The target is a metallophosphoesterase family protein from Deinococcus.

Target sequence: MRVAVISDVHGNAFALEAVLRDIRAAAPDLTVNLGDQVEGSADPARALSMQAELARGGALEVRGNNEEKLWPGGRRSPLSLSYGAWLTANTDPALLARVAALPLTARAGELLAFHGTPDRAWDSLL

Starting nanobody, numbered sequentially along the chain: QVQLVETGGGLVQPGGSLRLSCTASGFTSNNYLMTWYRQAPGKQRELVAVIVSSTGVSNYTDSVRGRFTISRDNTKNMVYLQMNSLKPEDTAVYYCNVLFYNSWGQGTQVTVSS

The predicted pose of the binder on its target:
Amino acid sequence: MRVAVISDVHGNAFALEAVLRDIRAAAPDLTVNLGDQVEGSADPARALSMQAELARGGALEVRGNNEEKLWPGGRRSPLSLSYGAWLTANTDPALLARVAALPLTARAGELLAFHGTPDRAWDSLL
Amino acid sequence: QVQLVETGGGLVQPGGSLRLSCTASGFTSNNYLMTWYRQAPGKQRELVAVIVSSTGVSNYTDSVRGRFTISRDNTKNMVYLQMNSLKPEDTAVYYCNVLFYNSWGQGTQVTVSS
């Protein structure tokens, strides 16, 4: 089983476009997105749309700490509130609704996917 | 000023149903995401469901998908959570909110027990 892993796209649709070309050429059996799909300015709406298409094609997804910043009372600063308002105004809200509900972990057979640790997206390995 | 008021909680037997209501006032935009969260004793608060206020597009966490339905009535500034096929694991305080908002209401207790 060959698995392609992507992570920390952070709204960079340009980098993601190149990565998806490479994944298509490699023809993996499964693609896994480890999260942090949001919180970048390069083209977050397009990046979210492309990752939604990848999930429709069977990719596993988990949330990262930046997805948890979408939640009320999440770990954030006053600047994060301004970014949230901007993001909602400039991104299809349905794409935000999709990533807001991502699971903490996902499984395929014996493979367990997570961001940070299996228990917390904010945990650091350092 | 945003106000969030949750109602409709109670005690129900496994397999039963409840409908939660949320009054969400003080928002000045029609294009925001309404949410339901829950917190069980000793656990972190978790998202349950989200709905786009303007379009009605919704999403759910896997543990409630197919059992819970989020809906809204924009004319009344109301958000609802219809909870069917309730399980003991659904026992929690339920909160409504808006994505990116940084304050909470008091919540409403749901207890699923025989």
């Amino acid at each position: 089983m060959r698995v392609a892993v992507i992570s920390d796209v952070h709204g960079n649709a340009f980098a993601l476009e190149a990565v998806l070309r490479d994944i298509r050429a490699a023809a993996p059996d499964l693609t896994v997105n480890l999260g942090d799909q949001v919180e970048g300015s390069a083209d977050p709406a397009r990046a979210l749309s492309m990752q939604a298409e990848l999930a429709r094609g069977g990719a596993l997804e988990v949330r990262g700490n930046n997805e948890e910043k979408l939640w009320p009372g999440g770990r954030r600063s006053p600047l994060s509130l301004s970014y949230g308002a901007w993001l909602t105004a400039n991104t299809d809200p349905a794409l935000l609704a999709r990533v807001a509900a991502l699971p903490l972990t996902a499984r395929a057979g014996e493979l367990l996917a997570f961001h940070g640790t299996p228990d917390r997206a904010w945990d650091s390995l350092l | 000023q945003v106000q969030l008021v949750e109602t409709g909680g109670g005690l129900v037997q496994p397999g039963g149903s409840l409908r939660l209501s949320c009054t969400a006032s003080g928002f000045t935009s029609n294009n925001y995401l309404m949410t339901w969260y829950r917190q069980a004793p000793g656990k972190q608060r978790e998202l349950v469901a989200v709905i786009v206020s303007s379009t009605g597009v919704s999403n759910y966490t896997d543990s409630v998908r197919g059992r819970f339905t989020i809906s809204r009535d924009n004319t009344k500034n109301m958000v609802y959570l219809q909870m069917n096929s309730l399980k003991p694991e659904d026992t929690a305080v339920y909160y409504c909110n808006v994505l990116f908002y940084n304050s909470w209401g008091q919540g409403t207790q749901v207890t699923v027990s025989s």

All structures and binding outcomes here came from computational prediction, and none was measured experimentally.

The first trial was L33I/N97D/F100Y. The binder's Leu33 in CDR1 lay against target Pro93, Leu96 and Ala97. In CDR3, Asn97 touched target Pro72, and Phe100 rested on target Leu70 and Gly84, making a backbone hydrogen bond with Leu70. The variant came out ahead in the prediction and was carried forward. Tyr100 kept those contacts, reached target Arg76 and Tyr83, and hydrogen-bonded to target Glu39, while Ile33 lost Ala97 and Asp97 stayed on Pro72. The tyrosine may have helped, but so may a new bond from framework Arg45 to the backbone of target Glu68.

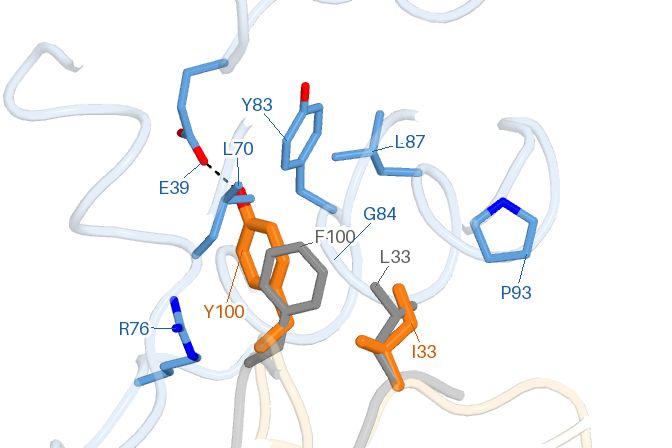
F100Y and L33I near target Glu39, Leu70 and Pro93, with old side chains gray, new ones orange and target residues blue. Here and below, any dashes link polar atoms that lie close in one sampled model; the discussion ignores those that don't recur across predictions.

Next came N31D/Y100F/Y101L. Binder Asn31 in CDR1 had no steady contact, Tyr100 held the bond to Glu39, and Tyr101 grazed the target loop at Pro72, Gly73, Gly74 and Arg76. This scored below the best design so far. Phe100 kept only Leu70 and Gly84, with neither hydrogen bond, Leu101 lost touch, and Asp31 merely brushed target Pro93. The weaker hold of CDR3 was a plausible cause.

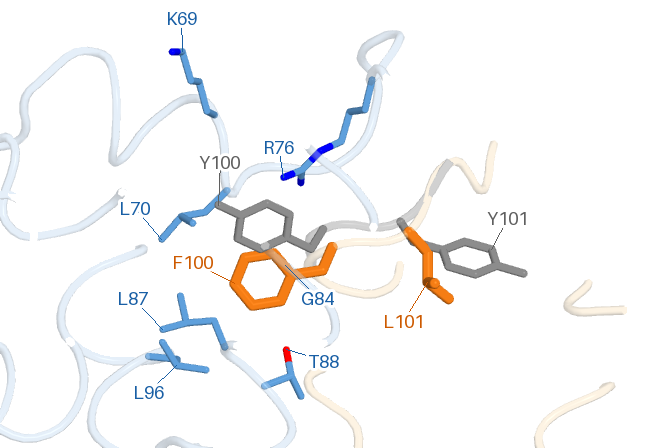
Y100F and Y101L near target Leu70, Arg76 and Gly84.

L99V/Y101F/N102S changed three CDR3 residues. Leu99 sat on target Leu70, Tyr101 skimmed the loop, and Asn102 touched target Arg75, Arg76 and Leu81 while bonding to the Arg76 backbone. A large predicted loss followed, and no reliable pose emerged. The shorter valine and serine may have fallen short of their partners.

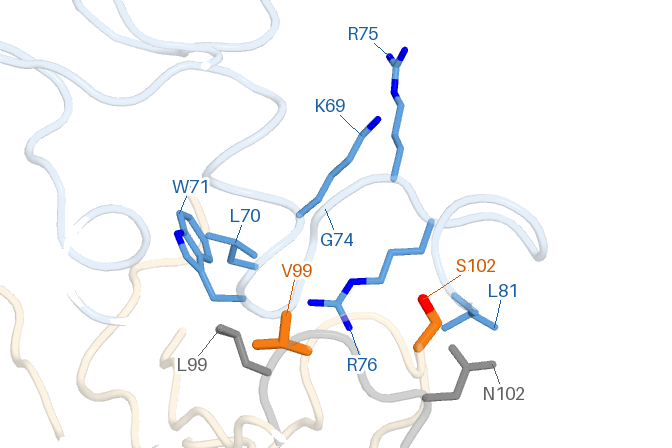
L99V and N102S near target Leu70, Arg76 and Leu81.

In I33L/Y100L/Y101N, the outgoing Ile33 touched target Pro93 and Leu96, Tyr100 spanned target Glu39, Leu70, Arg76, Tyr83 and Gly84, and Tyr101 met the loop lightly. The combination was predicted to be beneficial and became the best design so far. Leu33 regained Ala97, Leu100 kept Leu70, Gly84 and the backbone bond, and Asn101 brushed the same loop residues. The Glu39 bond was thus dispensable. The leucines perhaps fitted these nonpolar surfaces better, though no replacement could be credited alone.

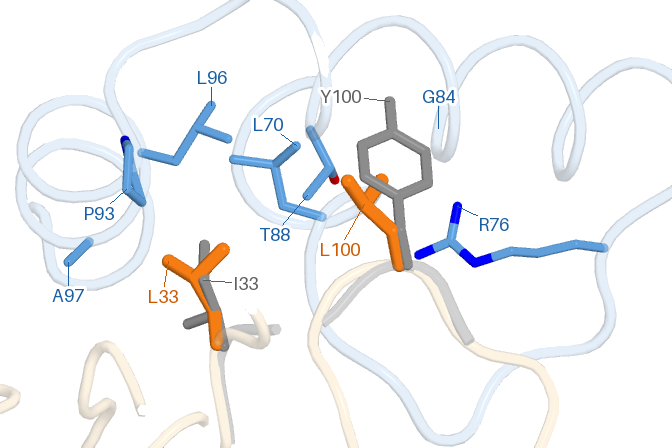
Y100L and I33L near target Leu70, Gly84, Pro93 and Ala97.

N31D/D97N/L100F was made where binder Asn31 grazed target Thr88, Asp97 touched Pro72, and Leu100 lay on Leu70 and Gly84. It came out far behind in the prediction. Asp31 made no steady contact, but positions 97 and 100 kept their partners. Framework Arg45 lost target Trp71 and Tyr37 lost target Gly73, yet the contacts did not clearly explain so large a drop.

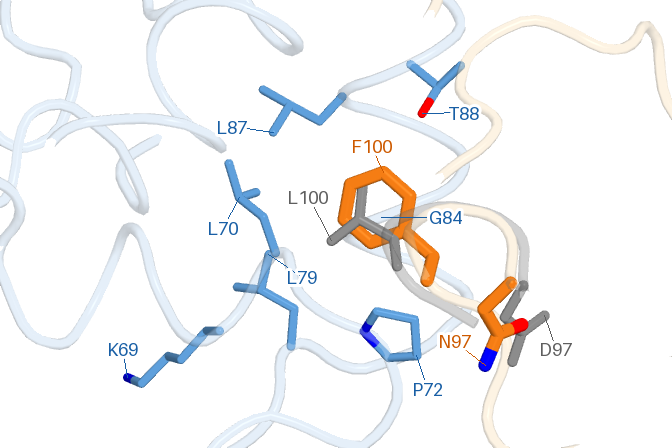
L100F and D97N near target Leu70, Pro72 and Gly84.

The next trial, V52L/L99V/L100V, involved Val52 in CDR2, which touched target Pro93, along with Leu99 on target Leu70 and Ala100 and Leu100 on Leu70 and Gly84. It was predicted to destabilize the complex strongly. The pose shifted: Leu52 stayed on Pro93, Val99 lost Ala100, and Val100 moved to target Ala85, giving up the backbone bond. Two short valines, branched close to the backbone, probably could not fill the space around Leu70.

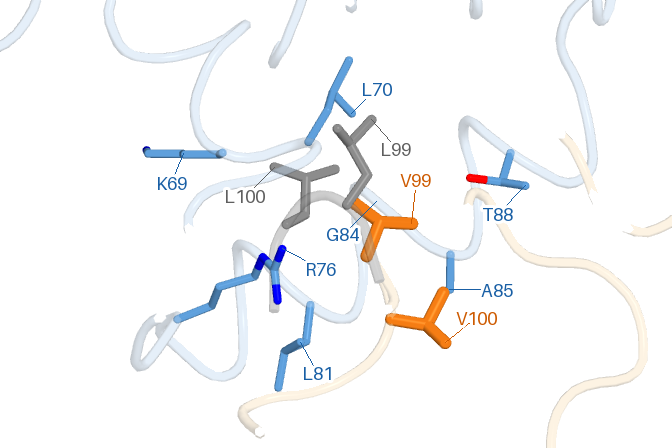
L100V and L99V near target Leu70 and Ala85, with the old binder laid onto the new pose.

L100Y/N101E/N102W replaced the binder's Leu100 on target Leu70, Asn101 at the edge of the loop, and Asn102 on target Arg75, Arg76 and Leu81. It scored far below the best design so far, without a dependable pose. Tyrosine had been accommodated at 100 earlier, so suspicion fell more on the bulky tryptophan or the new charge.

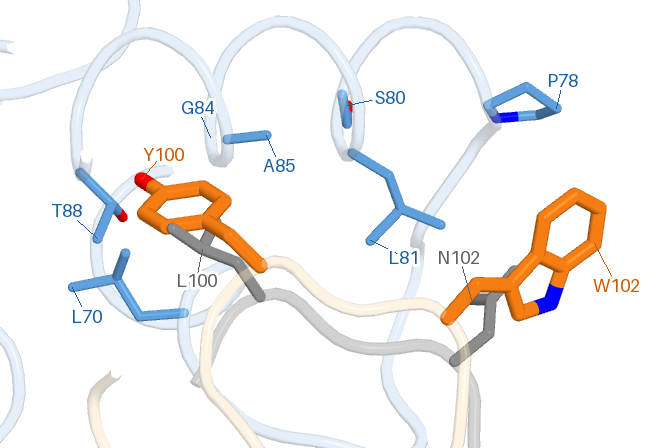
L100Y and N102W near target Leu70, Leu81 and Gly84.

Before V50L/L99I/N102H, Val50 in CDR2 touched target Ala97, Leu99 bridged target Leu70 and Ala100, and Asn102 bonded to the Arg76 backbone. The prediction was a large loss. Leu50 kept Ala97, but Ile99 lost Ala100 and His102 only skimmed the loop, without the bond. Side-chain shape seemed to matter, since isoleucine is as large and hydrophobic as leucine.

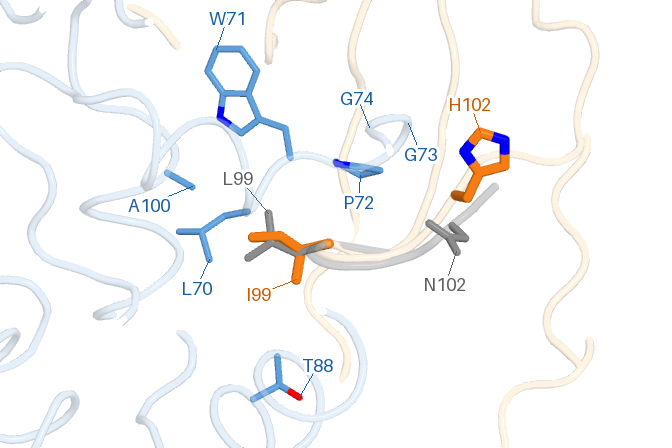
L99I and N102H near target Leu70, Gly73 and Ala100.

V52D/D97E/N101K altered binder Val52 on target Pro93, Asp97 on target Pro72 and the lightly engaged Asn101. This was predicted to be highly deleterious, and the binder could not be placed with confidence. Aspartate would suit a nonpolar proline contact poorly, and lysine might be repelled by target Arg76.

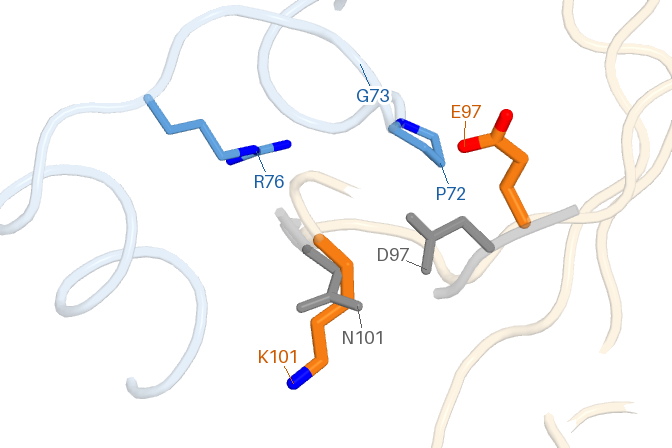
N101K and D97E near target Pro72, Gly73 and Arg76.

D97N/L100F/N102D acted on the CDR3 residues touching target Pro72, Leu70 and Arg76, respectively. It fell far behind in the prediction. Asp102 formed a salt bridge with Arg76 but lost the backbone bond, Arg75 and Leu81, while Phe100 lost its bond to Leu70. The salt bridge evidently did not rescue the variant, and D97N/L100F had now featured in two large predicted losses.

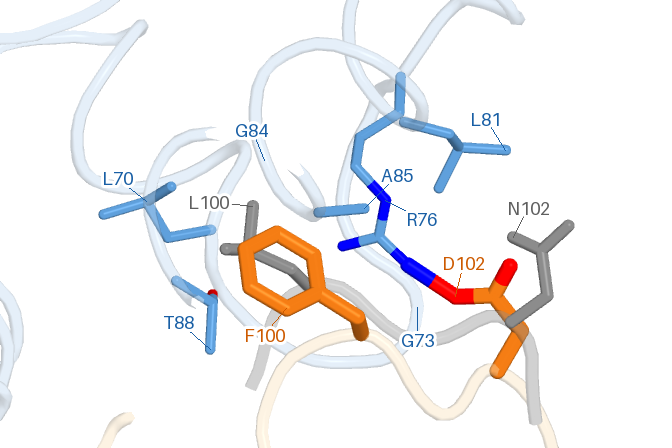
L100F and N102D near target Leu70, Arg76 and Leu81.

With L99V/L100W/N102Y, the binder exchanged both leucines on target Leu70 and the asparagine bonded to target Arg76. The variant scored well below the best design so far. Val99 barely reached Leu70, Trp100 lay on target Leu81, Gly84 and Thr88, and Tyr102 kept only Leu81. Asp97 gained a salt bridge to Arg76, but both backbone bonds from these positions disappeared, suggesting that the large rings displaced CDR3.

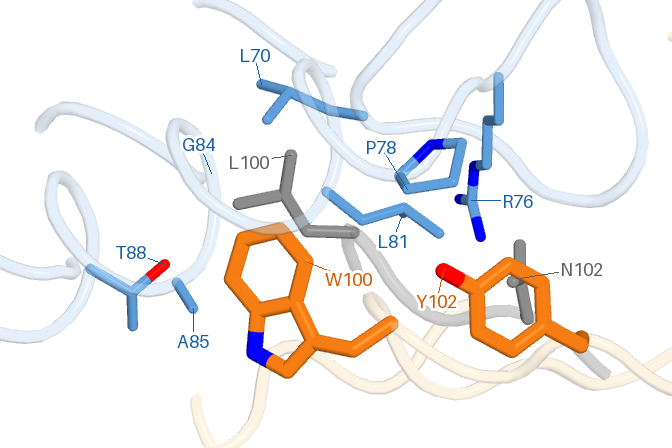
L100W and N102Y near target Leu70, Leu81 and Thr88.

V50P/V52F/L99F changed the binder residues resting on target Ala97, on Pro93, and on Leu70 and Ala100. Marked destabilization was predicted, with no credible pose. Proline may have distorted the CDR2 strand, and the phenylalanines may have crowded sites that held smaller aliphatic groups.

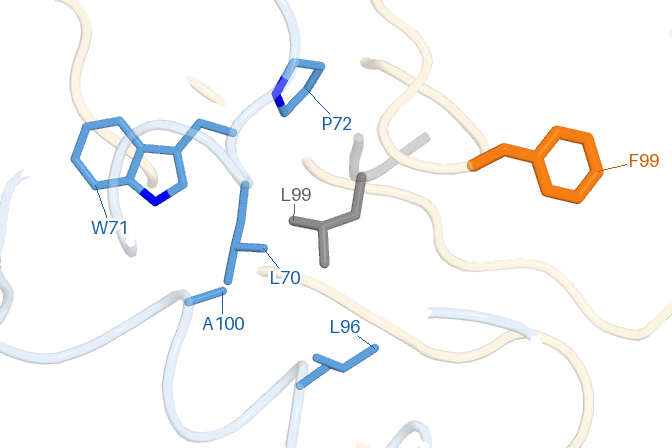
L99F near target Leu70, Trp71 and Ala100, with the variant laid onto the earlier pose.

In N31L/L33I/D97G, the original Asn31 brushed target Thr88, Leu33 covered target Pro93, Leu96 and Ala97, and Asp97 touched target Pro72. The set was predicted to be neutral and was not kept. Leu31 still only brushed Thr88, Ile33 lost Ala97, and Gly97 hardly met Pro72. Binder Arg45 lost its bond to target Trp71, while Leu99 gained Trp71 and Leu96, possibly compensating. Neither that bond nor a charge at 97 appeared essential.

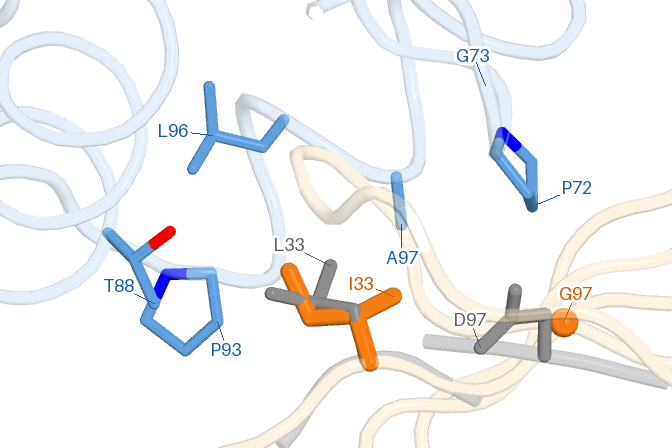
L33I and D97G near target Pro72, Pro93 and Ala97.

N59Y/L99A/N101L included Asn59 in CDR2, which bonded to the backbones of target Ala97 and Arg98 and touched Ala101. Binder Leu99 sat on Leu70 and Ala100, and Asn101 grazed the loop. The result was a heavy predicted loss. Tyr59 touched the same residues without either bond, Ala99 scarcely reached Leu70, and Leu101 brushed target Arg76 and Leu81. Losing polar anchoring and hydrophobic burial together was the likely cost.

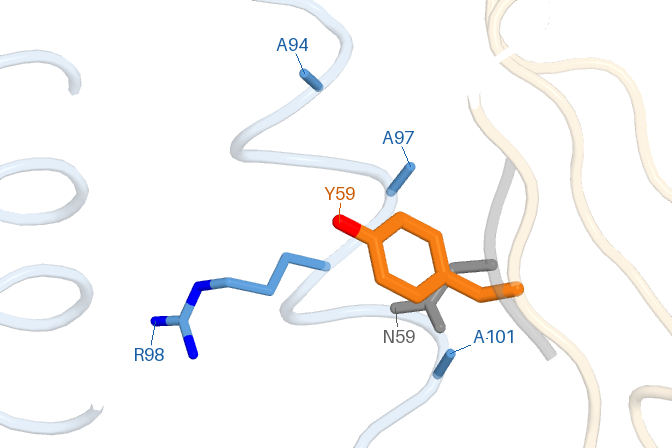
N59Y near target Ala97, Arg98 and Ala101.

L33K/T35S/L99G replaced binder Leu33 on the target's Pro93 helix, Thr35 on target Pro72 and Leu99 on target Leu70. It came out far behind in the prediction and gave no trustworthy pose. Lysine brought charge to a nonpolar patch and glycine removed a side chain, either of which could have been responsible.

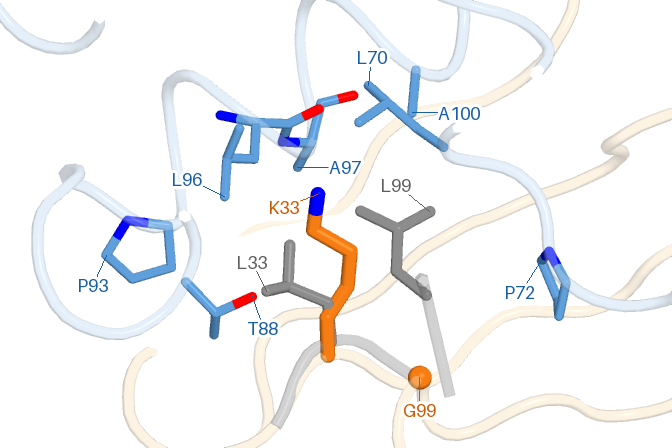
L33K and L99G near target Leu70, Pro93 and Leu96, with the variant laid onto the earlier pose.

D97V/L99S/L100I changed Asp97, on target Pro72, and the two CDR3 leucines on target Leu70. The prediction was strongly deleterious, and the pose was uncertain. A small polar serine probably could not replace leucine's hydrophobic contact.

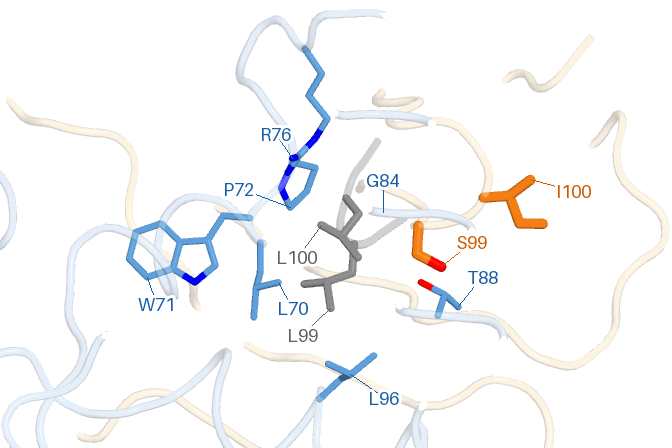
L100I and L99S near target Leu70 and Gly84, with the variant laid onto the earlier pose.

For L33P/T35V/S103I, binder Leu33 began on target Pro93, Leu96 and Ala97, Thr35 on Pro72, and Ser103 barely on Gly73. The variant scored far below the best design so far. Pro33 lost Leu96, Val35 kept Pro72, and Ile103 made no steady contact. Proline may have strained CDR1, as the contact changes alone looked modest.

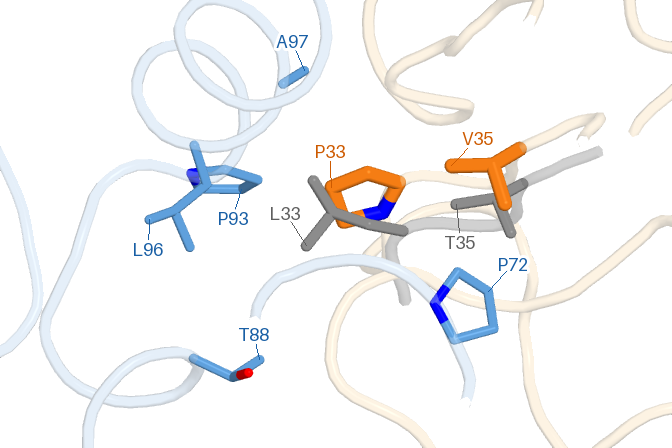
L33P and T35V near target Pro72, Pro93 and Leu96.

T35F/V52I/L100R altered the binder's contacts with target Pro72, with Pro93, and with Leu70 and Gly84. A large loss was predicted, with no convincing pose. Phenylalanine may have been too big beside Pro72, and arginine would put charge on a nonpolar site near the target's own arginines.

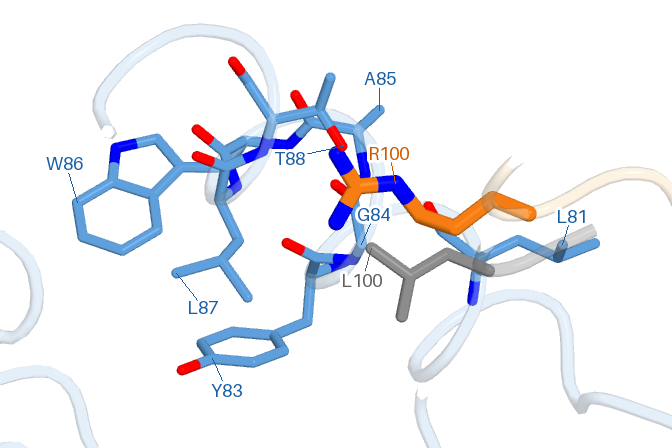
L100R near target Leu81, Gly84 and Thr88, with the variant laid onto the earlier pose.

The best design overall came from the fourth trial and differed from the start by N97D/F100L/Y101N. It scored far above the starting nanobody, although its predicted interface was only moderately confident.

Final sequence: QVQLVETGGGLVQPGGSLRLSCTASGFTSNNYLMTWYRQAPGKQRELVAVIVSSTGVSNYTDSVRGRFTISRDNTKNMVYLQMNSLKPEDTAVYYCDVLLNNSWGQGTQVTVSS

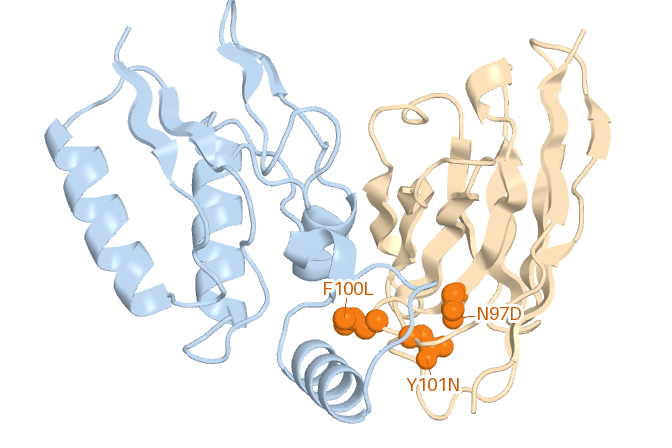
The final complex, with the target pale blue, the binder pale orange and side chains that differ from the start as orange spheres.

Because replacements always came in groups, the preferences at single positions remained inferences. The predictions favored leucines at binder positions 99 and 100 around target Leu70, with the backbone bond from 100 intact. They also favored asparagines at 102 and 59, bonding to the target backbone at Arg76 and at Ala97 and Arg98. Every variant that changed Leu99 or Asn102 fell far behind.

Along the target's Pro93 to Ala101 helix, the predictions favored aliphatic side chains: leucine or isoleucine at binder position 33 and valines at 50 and 52. Binder Thr35, Tyr37, Arg45 and Leu47 lined the target's Trp71 to Gly73 stretch, while positions 31, 97 and 101 seemed more tolerant. The changes to avoid, by these predictions, were charges on the nonpolar patches, prolines at 33 or 50, large rings at 35, 52 or 102, and trading backbone hydrogen bonds for bulk or a salt bridge.